# Substitutions in a minibinder against exodeoxyribonuclease III

The target was exodeoxyribonuclease III from Campylobacterota, a member of a well-known family of DNA repair nucleases.

Target sequence, possibly a single domain of the protein: MKIATFNVNSINARKDLIKRWLTEKNEVDVIALQEIKCDESKFPFKDFKEIGYECEIFGQKAYNGVAVCSKIPFKEIKKGFQDSFWDTQKRFMQVKIKDINILNVYAPHGEIEGEKHIYKLNFFKKLKEYVLENFDLERDKVCIVGDMNVAKDEIDVWDPELLRETIGFMRDEREVFKDFLSIGLIDLFRECKKDEKGFSWFDYRTAAVWRNEGMRIDYILTSKPLKDKCIDIYVDMWTRKRRTPTPSDHAPVVVEFED

Starting minibinder, 84 residues: SREELFADHIEELKGSGLNKEEVLERAKEFIEEHGPTKSMHEDFEEFLEIAKDLKTREDVIEVFEIFLAEMLPYLIMAEAARNQ

The site combined loops and helices. Target loops supplied Q60, K61, Y63, N64, Q89 and E111, while its helices presented the charged E115 and K116 and a largely hydrophobic group, F85, W86, I118 and Y119. The binder lay across this surface mainly through helix 4, supported by helix 3 and the preceding loop. All structures and binding outcomes described here came from computation, and none was measured.

## 1. D43->I and A81->Q

With D43->I in helix 3 and A81->Q in helix 4, computed binding went down relative to the starting design. Binder D43 had formed a salt bridge with target K116, whereas isoleucine could only rest against that lysine. Position 81 touched target I118 as either alanine or glutamine. Nearby, binder S39 gained a hydrogen bond to target E115, but binder E42 came close to the similarly charged target E111.

Losing the charge pair was a plausible cost, although neither substitution was tested alone. The starting design remained the current lead.

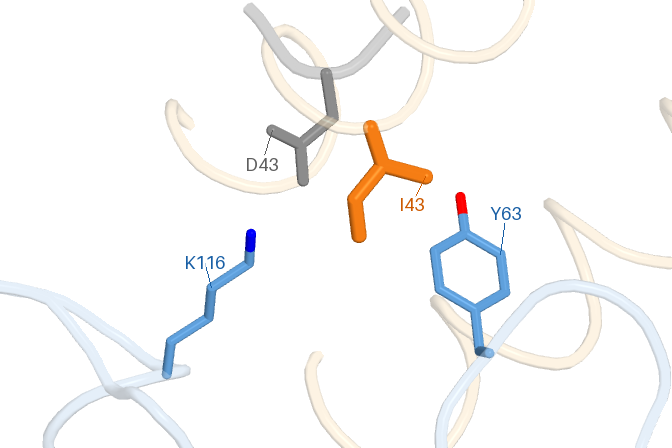
Binder D43->I near target Y63 and K116, with the old side chain gray, the new one orange and the target's residues blue. These views use one predicted model apiece and draw its polar contacts as dashes; only those that persist from model to model count as bonds in the text.

## 2. R2->L and M71->K

Combining R2->L in helix 1 with M71->K in helix 4 was expected to enhance affinity. Position 2 had no lasting contact with the target before or after. Binder M71 had none either, and its replacement put a positive charge near target K116, which would ordinarily be unfavorable. The contacts therefore did not explain the gain. Both substitutions were carried forward.

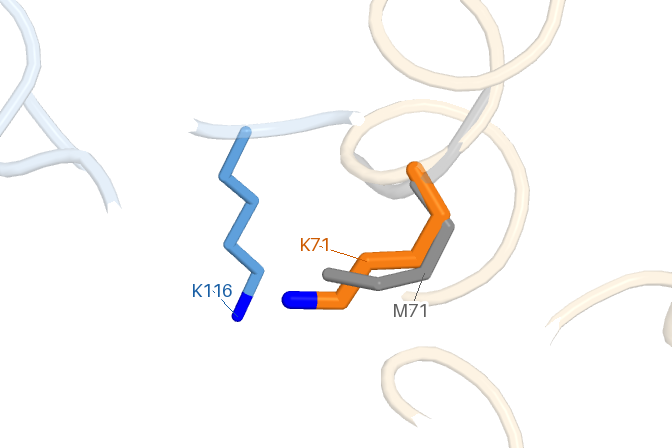
Binder M71->K beside target K116.

## 3. P73->A

Computed binding went up with the single substitution P73->A in helix 4. The proline had lain against target F85, T88, Q89 and Y119, and alanine reached only F85. Binder I50 now met target A62 and Y63, and binder E62 settled against target K61. Meanwhile, the side chains of binder E70 and Y74 lost their hydrogen bonds to target Q89.

Alanine suits a helix better than proline and takes less room, so it may have let the binder seat more favorably along the site. This variant became the current lead.

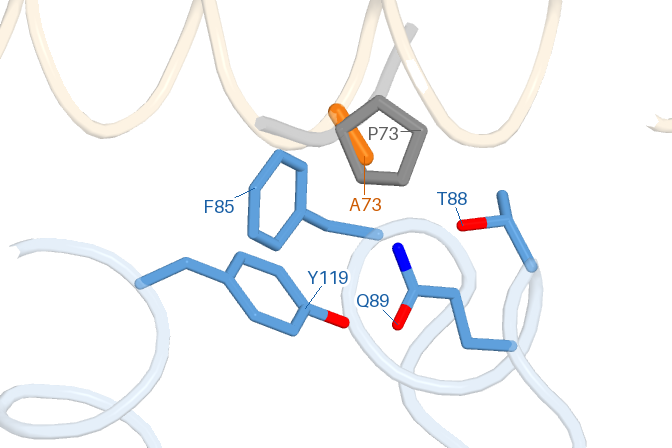
Binder P73->A among target F85, T88, Q89 and Y119.

## 4. I66->K and Y74->F

The helix 4 pair I66->K and Y74->F sent computed binding sharply down. Binder I66 had nestled against target K61 and Y63, but lysine found no stable partner. Binder F74 kept the tyrosine's contacts with target Q89, E115, K116 and Y119. Elsewhere, binder I50 left target A62, binder F67 left target Y63, and binder E70 lost its hydrogen bond to target Q60.

This pattern pointed toward position 66, where a positive charge had replaced a hydrophobic group next to a target lysine. Neither substitution was kept.

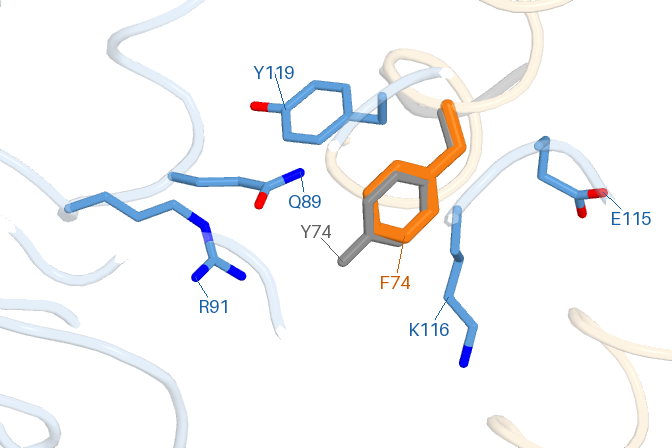
Binder Y74->F with target Q89, R91, E115, K116 and Y119.

## 5. T37->H and S39->D

A variant carrying T37->H in the loop and S39->D in helix 3 was expected to reduce affinity greatly. Histidine preserved the threonine's hydrogen bond and packing with target E115. Aspartate replaced the serine's hydrogen bond to target E111 with a close approach of negative charges. Binder Y74 regained its hydrogen bond to target Q89, but the backbone hydrogen bond between binder E70 and that glutamine disappeared, as did binder F67's contact with target Y63.

Repulsion from target E111 seemed the likelier cause, though a cost from histidine could not be excluded. The current lead stood.

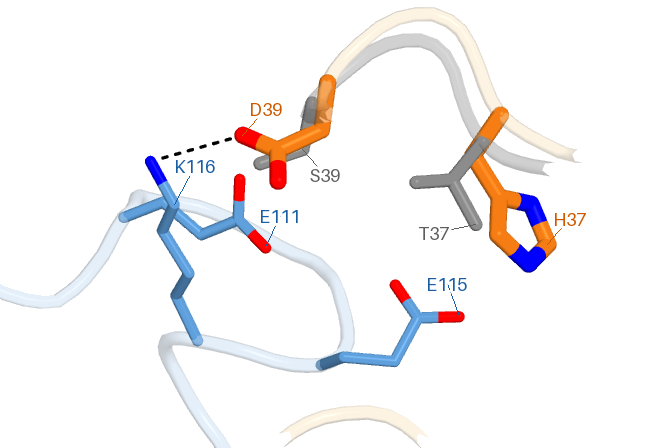
Binder S39->D and T37->H near target E111, E115 and K116.

## 6. I66->E and E70->L

Computed binding went far down after I66->E and E70->L, both in helix 4. Glutamate at 66 only grazed target Q60, K61 and Q89, giving up the isoleucine's packing. Binder E70 had hydrogen-bonded to target Q60 and N64 and shared a backbone hydrogen bond with target Q89. Leucine kept none of these bonds and lay against target Q89 and Y119. Binder V63 gained contact with target Y63, but binder I50, F67 and Y74 each lost some packing.

The variant probably mismatched both spots, placing charge in a packing position and a hydrocarbon among polar partners. It was dropped.

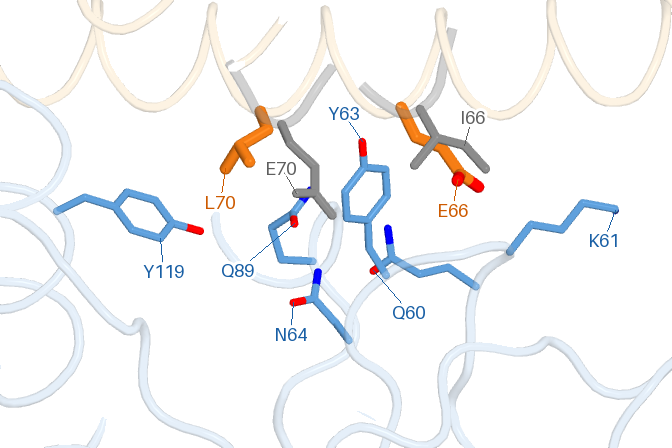
Binder E70->L and I66->E with target Q60, K61, Y63, N64, Q89 and Y119.

## 7. M40->K and Y74->W

Together, M40->K in helix 3 and Y74->W in helix 4 were expected to reduce affinity by a wide margin. Position 40 stayed peripheral, brushing target E111 instead of E115. Tryptophan retained contact with target E115, K116 and Y119 but not Q89. Binder D43 gained packing against target K116, while binder T37 lost its packing, S39 its hydrogen bond and E70 its backbone hydrogen bond.

The larger ring may have disturbed its neighbors, although its effect was not separated from the lysine's. The current lead was retained.

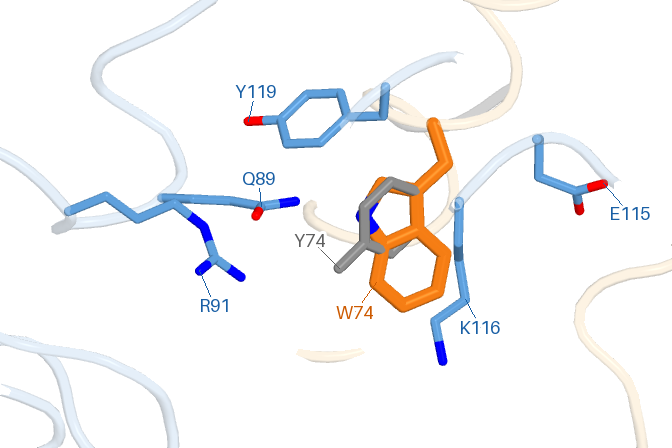
Binder Y74->W among target Q89, R91, E115, K116 and Y119.

## 8. A73->L and A81->K

Enlarging two helix 4 alanines, through A73->L and A81->K, brought computed binding down. Leucine reached target T88 as well as F85, and lysine made fuller contact with target I118. Binder Y74 also recovered its hydrogen bond to target Q89. However, binder F67 and L75 parted from target Y63 and E115, respectively, and binder E70 lost its backbone hydrogen bond.

The added bulk appeared to buy local contact at the expense of fit along the helix. Both alanines stayed in the current lead.

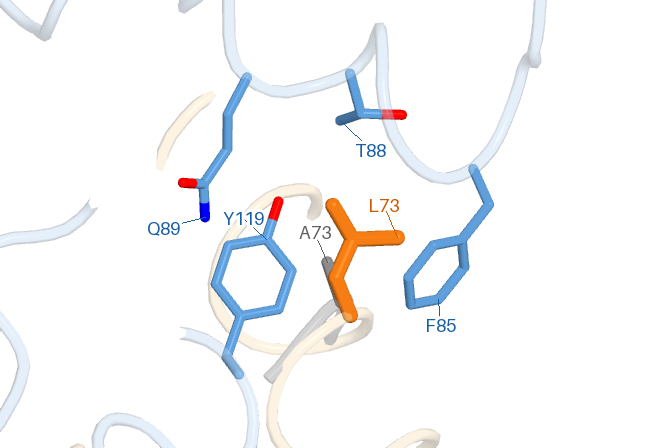
Binder A73->L beside target F85, T88, Q89 and Y119.

## 9. S39->K and V63->L

With S39->K in helix 3 and V63->L in helix 4, computed binding went down steeply. In the current lead, binder S39 hydrogen-bonded to target E111 and binder V63 sat against target A62. The variant could not be placed reliably on the target, so its contacts were unknown. Lysine might have been expected to suit a nearby glutamate, but either larger side chain could have caused crowding. The variant was set aside.

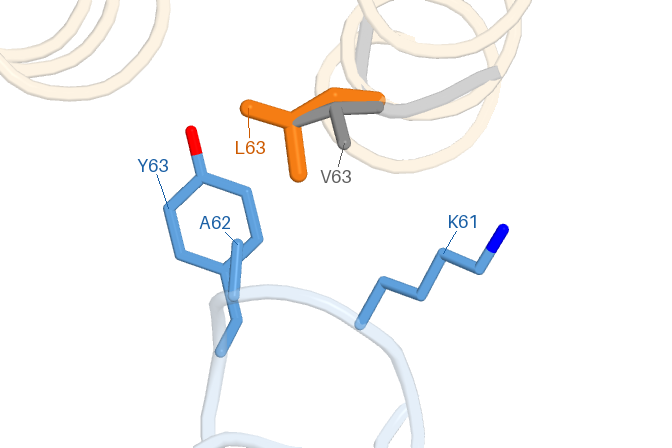
Binder V63->L, overlaid on the earlier design's pose, with target K61, A62 and Y63.

## 10. T37->Y and I50->V

A large reduction in affinity was predicted for T37->Y in the loop with I50->V in helix 3. Tyrosine still lay against target E115 but lacked the threonine's hydrogen bond. Valine, one carbon smaller than isoleucine, only skimmed target A62 and Y63. Either the missing polar bond or the looser hydrophobic fit could have mattered, and neither substitution was adopted.

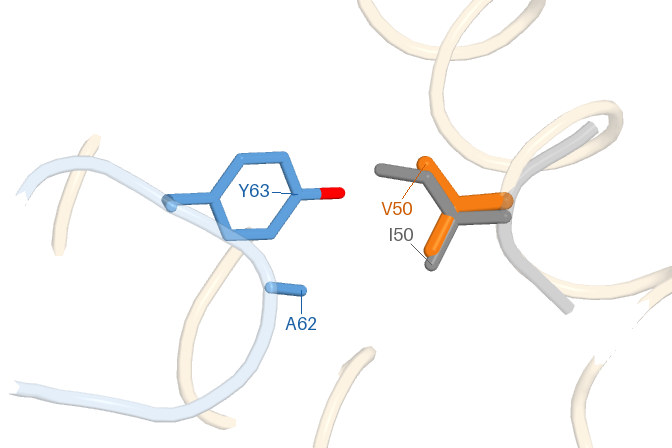
Binder I50->V next to target A62 and Y63.

## 11. D43->V and I76->Y

Pairing D43->V in helix 3 with I76->Y in helix 4 drove computed binding far down. Binder D43 had been salt-bridged to target K116, and binder I76 had rested on target F85. No trustworthy bound arrangement emerged to show what replaced these contacts. Valine cannot form the salt bridge, echoing variant 1, but the bulkier tyrosine might also have fitted poorly. The current lead was unchanged.

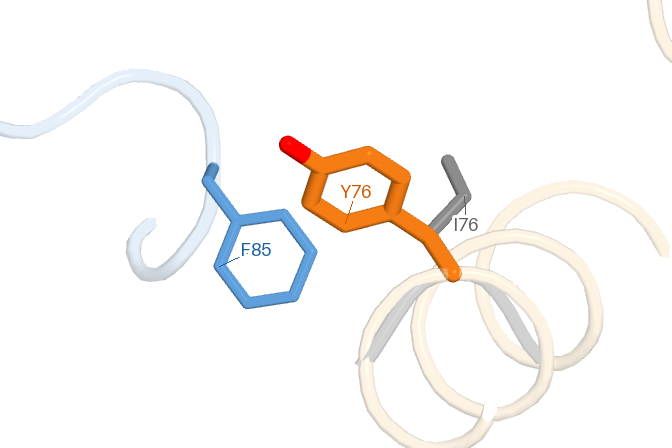
Binder I76->Y beside target F85.

## 12. G15->K and A73->S

The substitutions G15->K in helix 1 and A73->S in helix 4 were expected to enhance affinity. Position 15 formed no persistent target contact in either form. Serine stayed against target F85 and added a hydrogen bond to target Q89. Binder I50 lost contact with target A62, and binder E70 lost its bond to target Q60 and its packing against target Y63.

A small hydroxyl-bearing side chain plausibly suited the space beside the glutamine, though replacing glycine could also have steadied helix 1. Both substitutions entered the current lead.

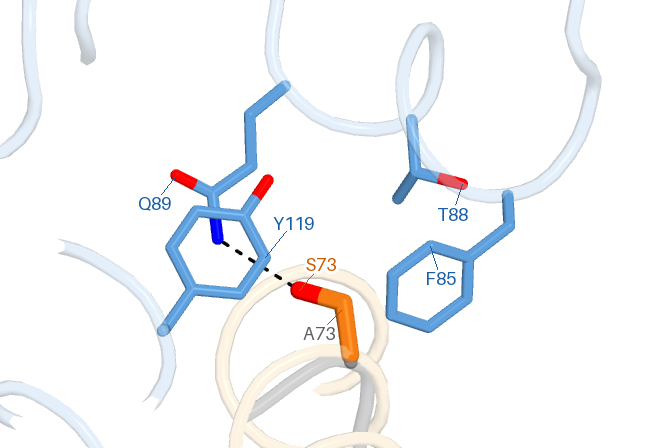
Binder A73->S with target F85, T88, Q89 and Y119.

## 13. I66->V and Y74->F

Computed binding held about level with I66->V and Y74->F in helix 4. Valine stayed against target Y63 and touched target Q60 in place of K61. Phenylalanine again kept the tyrosine's partners. The hydroxyl at 74 thus appeared dispensable, strengthening the inference that lysine at 66 had caused most of the loss in variant 4. With no clear gain, the current lead kept I66 and Y74.

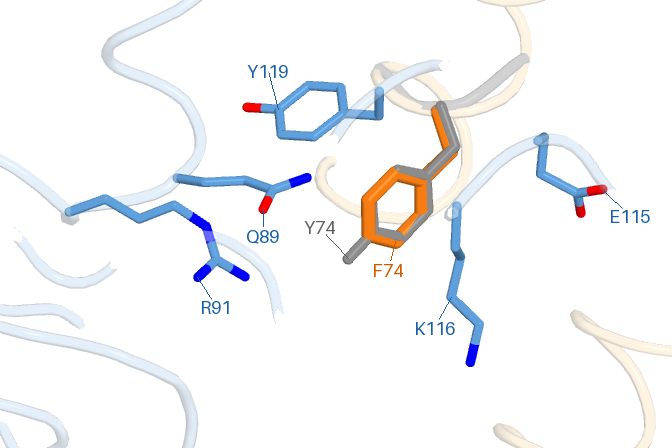
Binder Y74->F near target Q89, R91, E115, K116 and Y119.

## 14. S39->E

On its own, S39->E in helix 3 was expected to reduce affinity. The serine's hydrogen bond to target E111 gave way to simple packing, with the new carboxylate close to both target E111 and E115. Binder T37 lost its hold on target E115 and binder F67 left target Y63, while binder I66 and E70 gained contacts on the target loop bearing Q60 and Y63. As in variant 5, repulsion between acids was the likely explanation, and serine was retained.

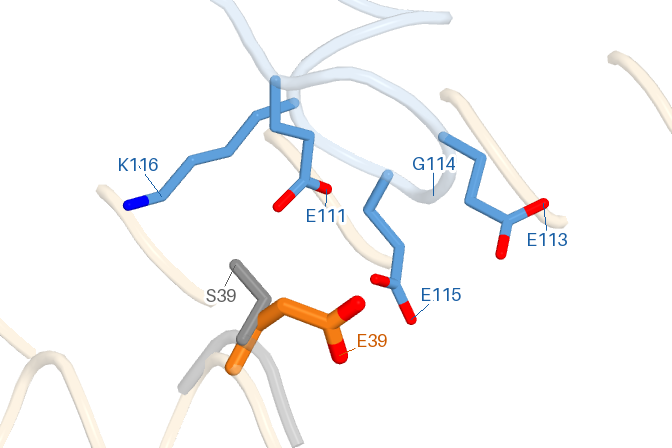
Binder S39->E with target E111, E113, G114, E115 and K116.

## The final design and what the predictions favor

Variant 12 was the best overall, with computed binding far above that of the starting design. It carried R2->L, G15->K, M71->K and P73->S, the last reached by way of alanine.

Final sequence: SLEELFADHIEELKKSGLNKEEVLERAKEFIEEHGPTKSMHEDFEEFLEIAKDLKTREDVIEVFEIFLAEKLSYLIMAEAARNQ

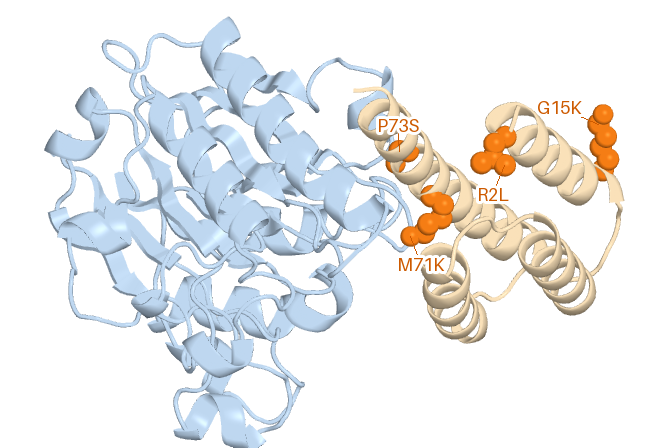
The whole final complex, with the target pale blue, the binder pale orange and the side chains that differ from the start as orange spheres.

In this confidently modelled interface, helix 4 carried most of the contact. Binder V63, I66 and F67, joined by I50, covered target K61 to Y63, and binder D59 and E62 formed salt bridges with target K61. Binder Y74 spanned target Q89, E115, K116 and Y119. Binder I76 met target F85, while M77, which was never varied, lay among target F85, W86, I118, Y119 and N122.

Although most substitutions came in pairs, the predictions favor a binder with a branched hydrophobic residue at 66, isoleucine at 50, tyrosine or phenylalanine at 74, and a small residue such as serine or alanine at 73. They also favor keeping the polar partners: binder T37, S39, D43 and E70 for target E115, E111, K116 and N64, respectively. They most directly disfavor proline at 73 and an acid at 39. With less certainty, they also weigh against charge at 66, hydrophobic replacements at 43 or 70, and extra bulk at 73 or 74.